# A Three-Helix Minibinder on a Hydrophobic Loop-and-Strand Surface: Changes at the Interface and Beyond It

The target is a DUF3347 domain-containing protein from Arenibacter; the sequence shown may be one domain of it. The binder is a 64-residue minibinder built from three helices.

Target sequence: MKRKNVSMRMLTLGLVTVMTMSCKEAKKEAVQEKNAVTVEAKTNTRETTAAGTIIDSYLELKDALVADSQENAAKAGETMLKKIAEFDMASIEASEQSELKAIIATAKDKATQITKGDIATQRAHFEGLSSAIVDFVAIAGTPTTLYQQFCPMYNNNKGGMWVSAVKAVKNPYFGSGMLNCGFVQAEIN

Starting binder sequence: EEEEEEEQDEYIKKMLELLKLMKKAKDEGDFENFYEYMEEFVKYYNKLSKKGREKFMEEYKAQQ

Co-folded model of the target and the binder:
């Protein structure tokens, strides 16, 4: 009985590992749903603008911070840097290119810092990145509706803004600590 | 017009009060009341015009 209790502790450690895989399975089921419609995913890739791929990497980064995942946030930051490097400035009206270059430079800087830092550092830079993304979509557009969201309690009650593809509030600054702190401030179309 | 502006200012005042309550609830770990205050805050926010929301944000930032 006593050795079985020790074995159950070892098994619960293994079950905890499986539970972390359950988070990946939830993402896997979303991916598997996309895999079930593989033809649609290929079609969406053809319609996705360079702006859309930057936005998608931002949203993956947001979701990583919501999930308290430093590792996935760093990976999403790396993906964002690649998509930024692939962005064709020539597709933007000449009168807006100078402003957009400054916006992209800010986004690049914040994403770079997110690849390096602990989760607190990542979240600190994510606020500036979120502001840059709002400015970016104002010029480059967005293929889908986005929601600007805000939590007034972040950063010593100075508040924190972010962008989401869904109205449901999941807070990237607090993660599990205050998951539902926030509200939709505006729609971005 | 002037009645609508006074109503918007009243909503802003209530929202600023709710922010103080939310801060206190957060500091005390009283998340049940925190989310109740936030829900009420959002109800007032949704009643604000675009100009009312801009005014709220200016007053909110001024308190920081």
């Amino acid at each position: 009985m006593k050795r079985k209790n020790v074995s159950m502790r070892m098994l619960t450690l293994g079950l905890v590992t499986v539970m972390t895989m359950s988070c990946k399975e939830a993402k896997k089921e979303a991916v598997q749903e996309k895999n079930a419609v593989t033809v649609e995913a290929k079609t969406n890739t053809r319609e996705t603008t360079a702006a859309g791929t930057i936005i998608d990497s931002y949203l993956e980064l947001k979701d990583a911070l919501v999930a308290d995942s430093q590792e996935n946030a760093a990976k999403a930051g790396e993906t964002m840097l690649k998509k930024i490097a692939e962005f064709d400035m020539a597709s933007i009206e000449a009168s807006e290119q100078s402003e957009l270059k400054a916006i992209i430079a800010t986004a690049k800087d914040k994403a770079t810092q997110i690849t390096k830092g602990d989760i607190a550092t990542q979240r600190a830079h994510f606020e500036g990145l979120s502001s840059a993304i709002v400015d970016f979509v104002a010029i480059a557009g967005t293929p889908t509706t986005l929601y600007q969201q805000f939590c007034p309690m972040y950063n010593n009650n100075k508040g924190g803004m972010w962008v989401s593809a869904v109205k449901a509030v999941k807070n990237p600054y607090f993660g599990s600590g205050m998951l539902n702190c926030g509200f939709v401030q505006a729609e971005i179309n | 017009e002037e009645e609508e502006e006074e109503e918007q200012d009243e909503y802003i005042k209530k929202m600023l009060e709710l922010l103080k309550l939310m801060k206190k609830a957060k500091d005390e770990g009283d998340f049940e009341n925190f989310y109740e205050y936030m829900e009420e805050f959002v109800k007032y926010y949704n009643k604000l015009s675009k100009k009312g929301r801009e005014k709220f944000m200016e007053e909110y930032k001024a308190q920081q």

All the structures and outcomes described here were computed with a structure prediction model, and no experiment has confirmed any of them.

## The site

The target surface is made of strand residues F150 and F183 to Q185, together with loop residues P152, M153, N157 to G159, F174 and M178 to G182. Much of it is greasy: phenylalanines, methionines and a proline. Around these lie polar side chains and exposed stretches of backbone, which can form hydrogen bonds.

In the starting model, all three binder helices took part. On helix 1, L19 sat against the target's P152, M22 against M153, K23 against N157, and K26 against M153 and M178. Helix 2 supplied the longest row of contacts. Its F31 and F34 covered M178, with F34 also reaching M153 and C181, while Y35 lay on N180 and M38 on C181 and G182. Further along, F41, V42 and Y45 gathered around the target's F183. The Y45 side chain also touched Q185 and hydrogen-bonded to its backbone. On helix 3, Y60 lay against F150, P152 and K158 and hydrogen-bonded to the backbone of the loop from P152 to G159. Near the end of the chain, Q64 hydrogen-bonded to the backbone of N157.

In each trial below, one or more changes were made to the working design, meaning the best-ranked design up to that point. A change was carried forward only if the result ranked higher.

## Trial 1: K47A

K47 lies on helix 2, beyond Y45, and had no lasting contact with the target. The change to alanine removed a long, positively charged side chain and left a very small one.

The variant scored level with the starting design, which remained the working design. A47 made no steady contact either. The modelled pose shifted somewhat, but a residue that does not touch the target probably has little direct say in the interface.

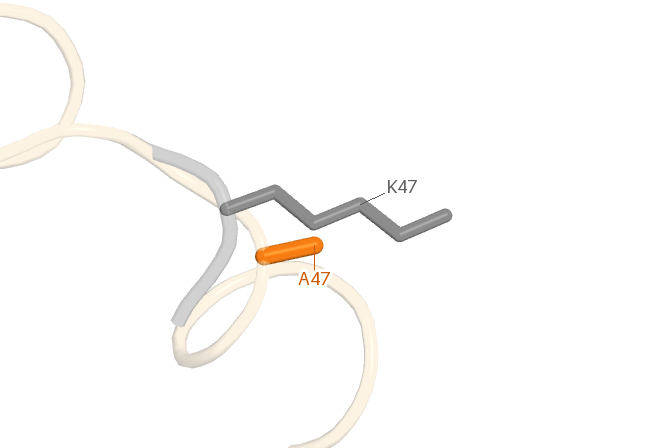
Close-up of K47A, with the old side chain in gray and the new one in orange; target residues would be blue, but none is close enough to be drawn. Throughout, dashed lines are the polar contacts of just the one model drawn; the text counts only contacts that most of the models share.

## Trial 2: K55R

K55 is on helix 3 and also had no steady target contact. Arginine keeps the positive charge but carries it on a larger, flatter end group.

There was no real difference in rank, and the working design stayed as it was. R55 found no lasting partner on the target. With the charge kept and no contact on either side of the change, a flat result is unsurprising.

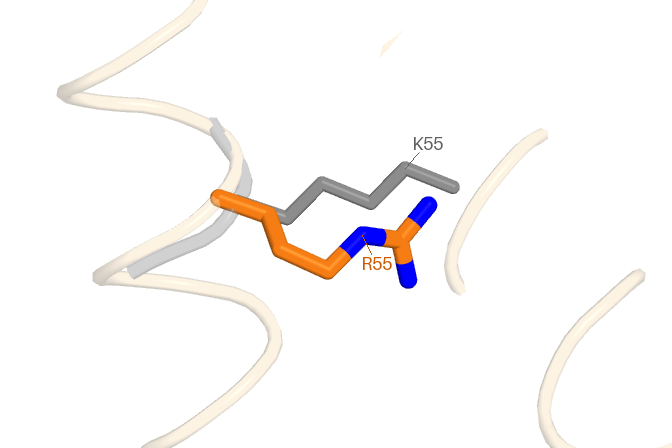
Close-up of K55R, with no target residue close enough to be drawn.

## Trial 3: M38L

M38, in the middle of helix 2, rested on the target's C181 and G182. Leucine is also hydrophobic, but it is branched and less flexible than methionine.

This variant ranked higher than the starting design, and M38L was carried forward. The new contacts do not explain the gain: L38 made only glancing contact with N180, C181 and G182, which is less than M38 had made. What can be said is that the position tolerated a different hydrophobic side chain, and that a higher rank did not require more contact there.

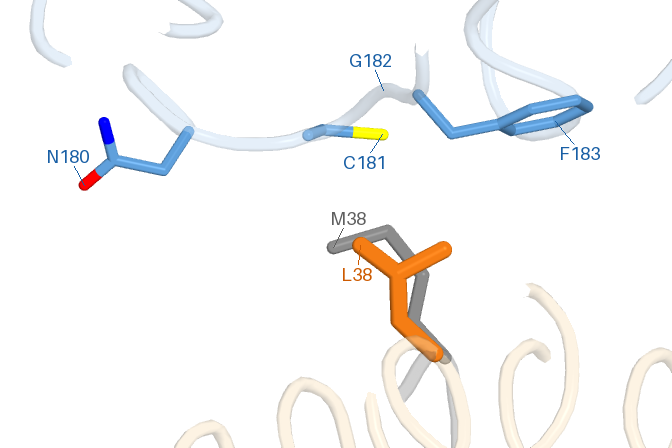
Close-up of M38L, with target residues N180, C181, G182 and F183.

## Trial 4: Y45M

In the working design, Y45 on helix 2 lay against the target's F183 and Q185, and its side chain hydrogen-bonded to the backbone of Q185. Methionine is hydrophobic and flexible, but it has neither an aromatic ring nor a hydroxyl group.

The variant ranked far lower, so Y45 was kept. M45 still touched F183, but the contact with Q185 and the hydrogen bond to its backbone were both gone. The likely reason is that methionine replaced only the greasy part of tyrosine's role and could not supply its polar part.

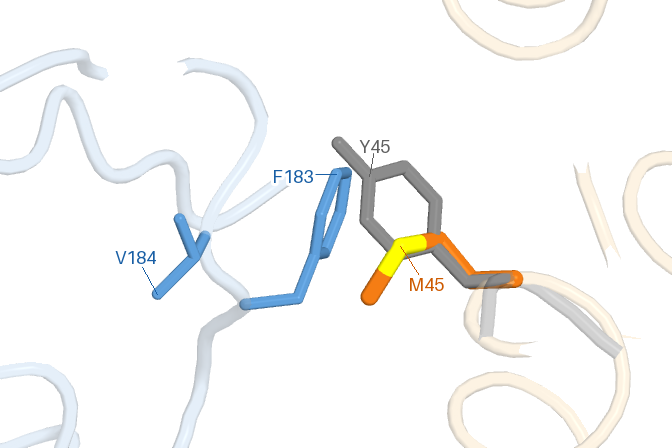
Close-up of Y45M, with the old binder laid onto the new pose and target residues F183 and V184.

## Trial 5: K26N

K26 on helix 1 stretched over two target methionines, M153 and M178. Asparagine is much shorter, and it is polar but uncharged.

The result scored below the working design, and K26 stayed. N26 kept its contact with M153 but lost M178. Elsewhere, the binder's F31 also lost its contact with M178, and Q64 lost its hydrogen bond to the backbone of N157. A plausible reading is that the shorter side chain could not cover both methionines, leaving M178 less well packed.

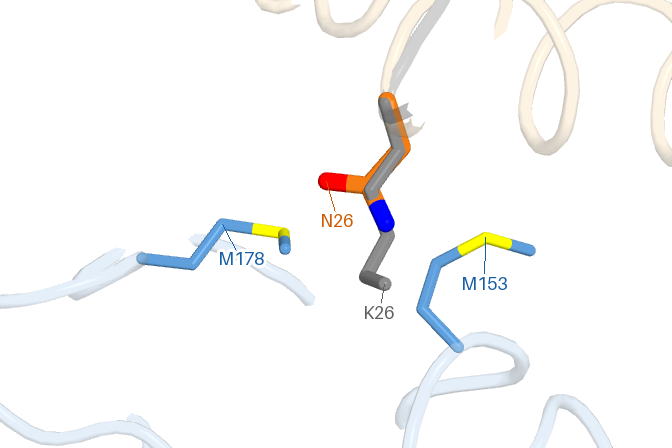
Close-up of K26N, with the old binder laid onto the new pose and target residues M153 and M178.

## Trial 6: M57F

M57 on helix 3 sat against the target's F150. Phenylalanine keeps the hydrophobic character and adds a flat aromatic ring.

M57F ranked above the working design and was carried forward, joining M38L. F57 held on to F150 and also reached Q185. The broader aromatic surface probably suited a place where the target itself presents an aromatic residue.

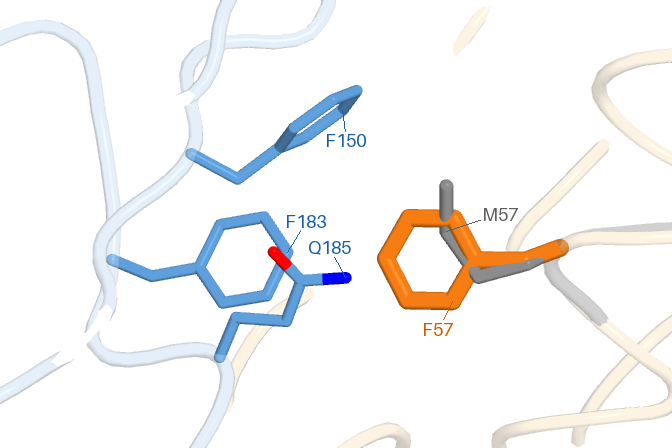
Close-up of M57F, with the old binder laid onto the new pose and target residues F150, F183 and Q185.

## Trial 7: F41K

F41 on helix 2 packed against the target's F183, in the same cluster as V42 and Y45. Lysine is long and flexible, and it places a positive charge at the end of its chain.

The variant fell far below the working design, and F41 was retained. The model now placed the binder in a different pose. There, the K41 side chain hydrogen-bonded to the backbone of P152 and N157 and to the side chain of N157, but its packing on F183 was gone. New hydrogen bonds evidently did not make up for this in the prediction, perhaps because a charged group is a poor substitute for a ring against phenylalanine.

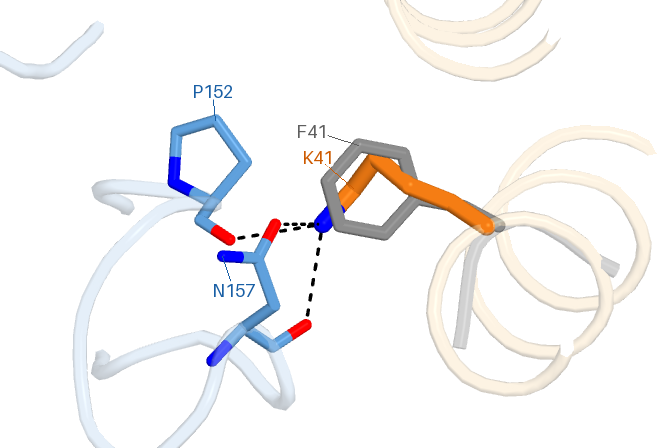
Close-up of F41K, with the old binder laid onto the new pose and target residues P152 and N157.

## Trial 8: Y60F/Q64N

Two changes were made together near the end of the binder. Y60 on helix 3 lay against the target's F150, P152 and K158, and its side chain hydrogen-bonded to the backbone of P152, N157, K158 and G159. Q64, in the final loop, hydrogen-bonded to the backbone of N157. Y60F removes a hydroxyl group but keeps the ring, while Q64N shortens the side chain and keeps its amide.

The pair ranked higher, and both changes were carried forward. F60 kept all three packing contacts without the hydrogen bonds, and N64 only grazed N157 and K158. The contacts do not explain the improvement, since hydrogen bonds were lost and no packing was gained. Nor can it be assigned to either change, because neither was tried alone.

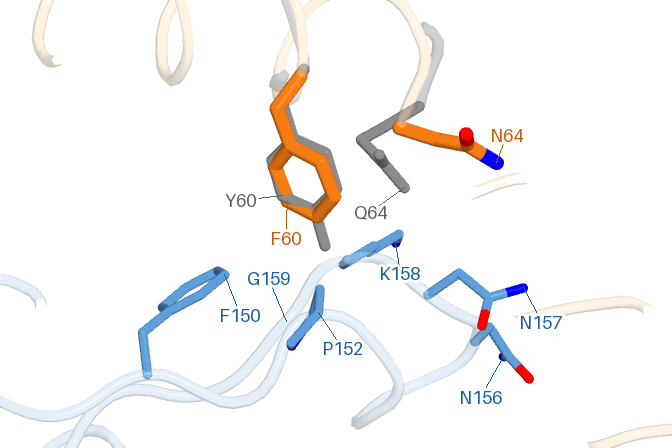
Close-up of Y60F and Q64N, with target residues F150, P152, N156, N157, K158 and G159.

## Trial 9: K26F

Position 26 on helix 1 came up again. In the working design, K26 touched the target's F174 as well as M153 and M178. Phenylalanine exchanges the long charged chain for a bulky aromatic one.

The two designs ranked about the same, so K26 stayed. F26 touched the same three target residues, and the binder's Y35 gained contact with M178. Both side chains are large enough to cover this patch, which may be why the exchange made so little difference.

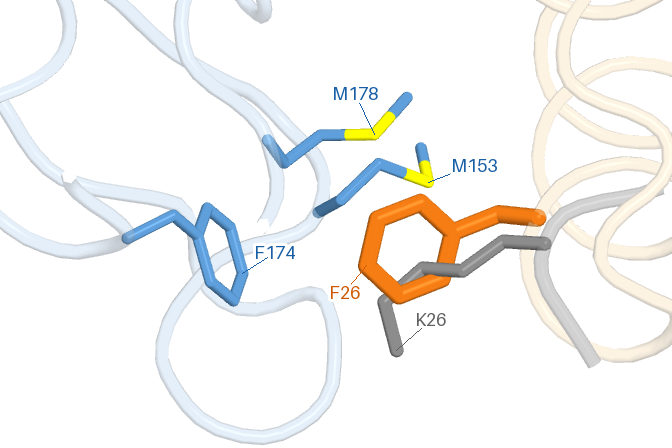
Close-up of K26F, with target residues M153, F174 and M178.

## Trial 10: K43E/K47A

K43 and K47, both on helix 2, had no steady contact with the target. K43E reverses a charge, and K47A removes one.

Together they left the rank essentially where it was, and neither was adopted. E43 and A47 made no lasting contacts. Even a sizeable shift in charge seems to have mattered little on this part of the helix, away from the main packing surface.

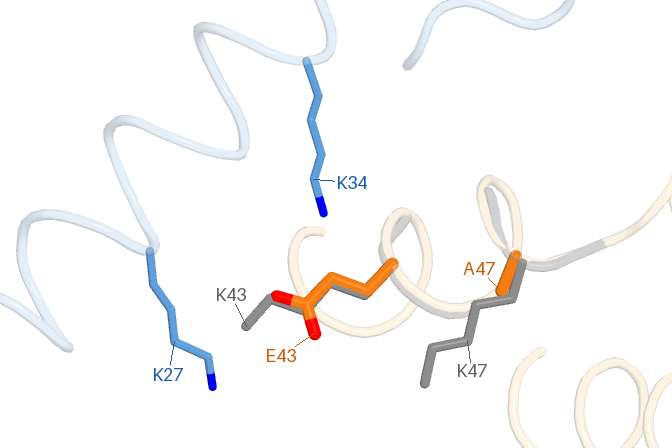
Close-up of K47A and K43E, with the old binder laid onto the new pose and target residues K27 and K34.

## Trial 11: E1Q/V42I

E1, at the start of the chain, touched nothing on the target for long. V42 on helix 2 packed against F183. E1Q removes a negative charge, and V42I adds a little hydrophobic bulk.

The pair scored on a par with the working design, which did not change. Q1 remained without contact, and I42 rested on F183 just as V42 had. Valine and isoleucine are close relatives, so similar packing is a reasonable explanation, although the two changes were not separated.

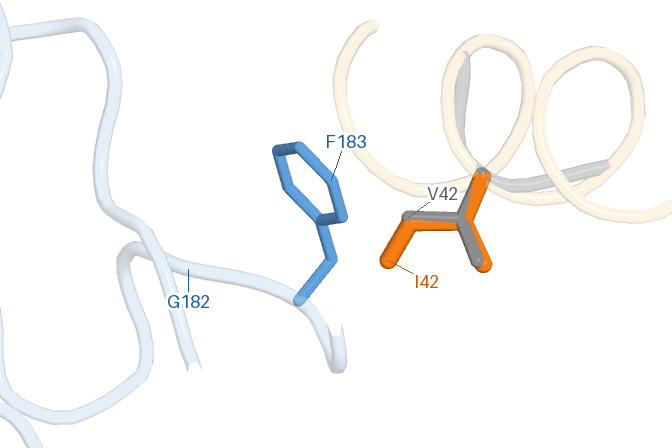
Close-up of V42I, with the old binder laid onto the new pose and target residues G182 and F183.

## Trial 12: K43E

Here the charge reversal at position 43 was made by itself. K43 still had no steady target contact.

Once more the rank barely moved, and K43 was kept. E43 gained no lasting contact. This agrees with the earlier pair: the charge at this position appears to have little influence on the predicted interface.

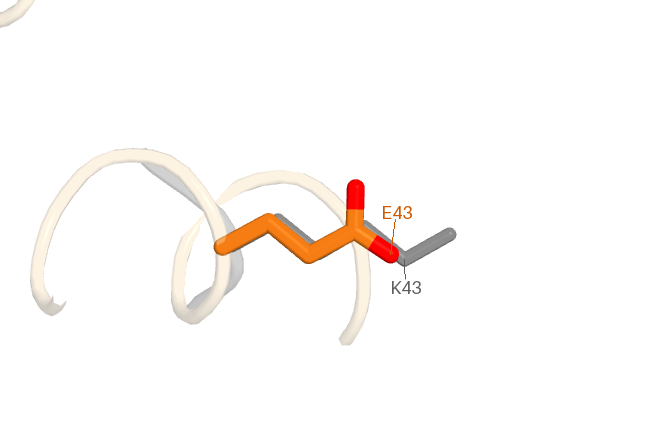
Close-up of K43E, with no target residue close enough to be drawn.

## Trial 13: K26F/N46D

K26F returned, this time with N46D. K26 touched the target's M153, F174 and M178, while N46 on helix 2 had no steady contact. N46D introduces a negative charge in a side chain of similar size.

The outcome was again about even, and the working design stood. F26 covered the same three residues, Y35 again gained contact with M178, and D46 touched nothing for long. The result fits a position 26 that accepts either large side chain and a position 46 outside the contact surface.

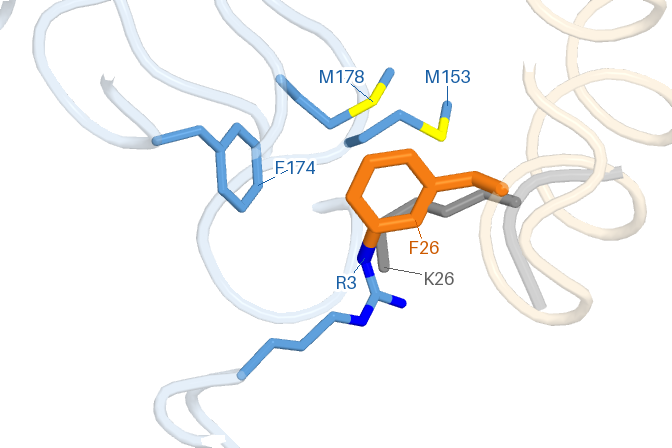
Close-up of K26F, with the old binder laid onto the new pose and target residues R3, M153, F174 and M178.

## Trial 14: F41Y

F41 still packed against the target's F183. Tyrosine is the gentlest of aromatic swaps, keeping the ring and adding one hydroxyl group.

Even so, the variant ranked far lower, and F41 remained. Y41 touched both F183 and P152, and the binder's L38 gained contact with C181. Meanwhile F57 lost Q185 and F60 lost F150. The added polar group may have fitted poorly in this greasy cluster and disturbed the packing of helix 3.

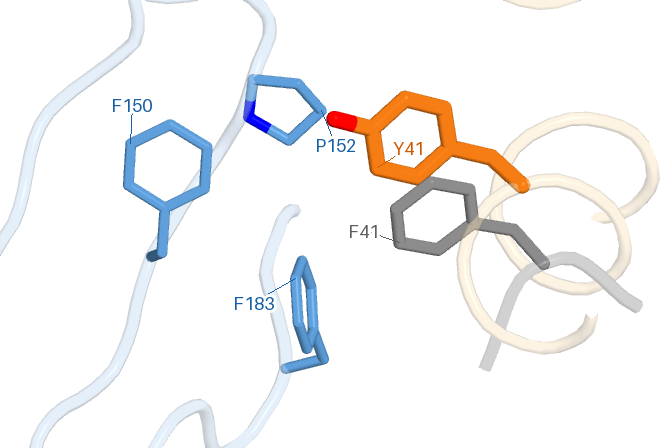
Close-up of F41Y, with target residues F150, P152 and F183.

## Trial 15: K23R/K26F

Both changes were on helix 1. K23 lay against the target's N157, and K26 against M153, F174 and M178. K23R keeps the positive charge, while K26F replaces it with an aromatic ring.

The variant ranked alongside the working design and was not adopted. R23 still touched N157, F26 covered its usual three residues, and Y35 again reached M178. Since the main contacts were preserved, a similar rank makes sense.

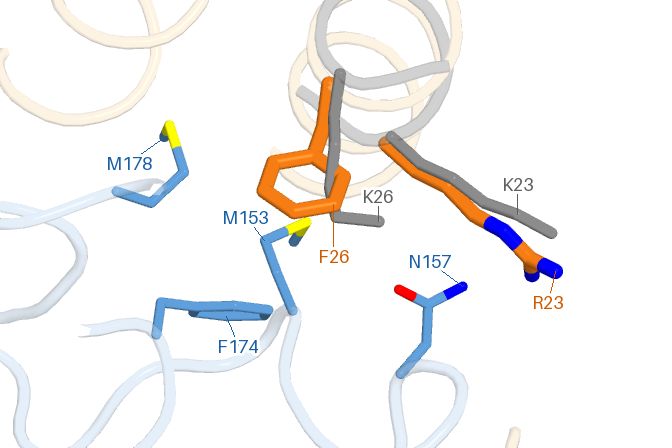
Close-up of K26F and K23R, with target residues M153, N157, F174 and M178.

## The final design

The best design overall carries M38L, M57F, Y60F and Q64N, and it ranked far above the starting design. The model was confident in its predicted interface.

Final binder sequence: EEEEEEEQDEYIKKMLELLKLMKKAKDEGDFENFYEYLEEFVKYYNKLSKKGREKFFEEFKAQN

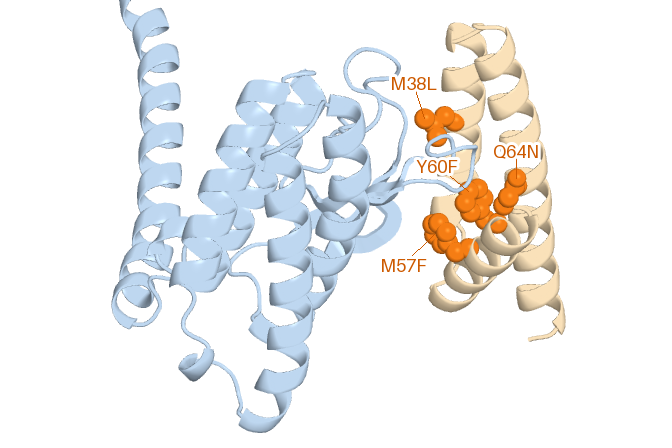
The whole final complex, with the target in pale blue, the binder in pale orange and the side chains that differ from the start shown as orange spheres.

## What this target wants from a binder

The predictions favor a hydrophobic, largely aromatic binder surface centered on the target's F183 and F150. Position 41 was the most exacting: phenylalanine was strongly preferred over both lysine and tyrosine, so polar groups are best avoided there. Position 45 favored tyrosine, which combines packing on F183 with a hydrogen bond to the backbone of Q185; methionine kept only the first. At position 42, valine and isoleucine looked interchangeable, with the small doubt that isoleucine was tried only alongside E1Q.

On helix 3, phenylalanine at position 57 was favored over methionine against F150. Phenylalanine at 60 and asparagine at 64 were favored as a pair, and their separate effects remain unknown. That pair also warns against counting hydrogen bonds as a guide to rank. At position 38, leucine was preferred over methionine, for reasons the contacts do not reveal.

On helix 1, position 26 favored a side chain large enough to span M153 and M178. Lysine and phenylalanine both served, while the shorter asparagine did not. Position 23 appeared to accept either lysine or arginine beside N157, though arginine was tested only together with K26F.

Changes at positions 43, 47 and 55, which lack steady target contact, made little difference to the predictions. For this target, effort is better spent on the greasy cluster around F183 and F150 than on charges outside the interface.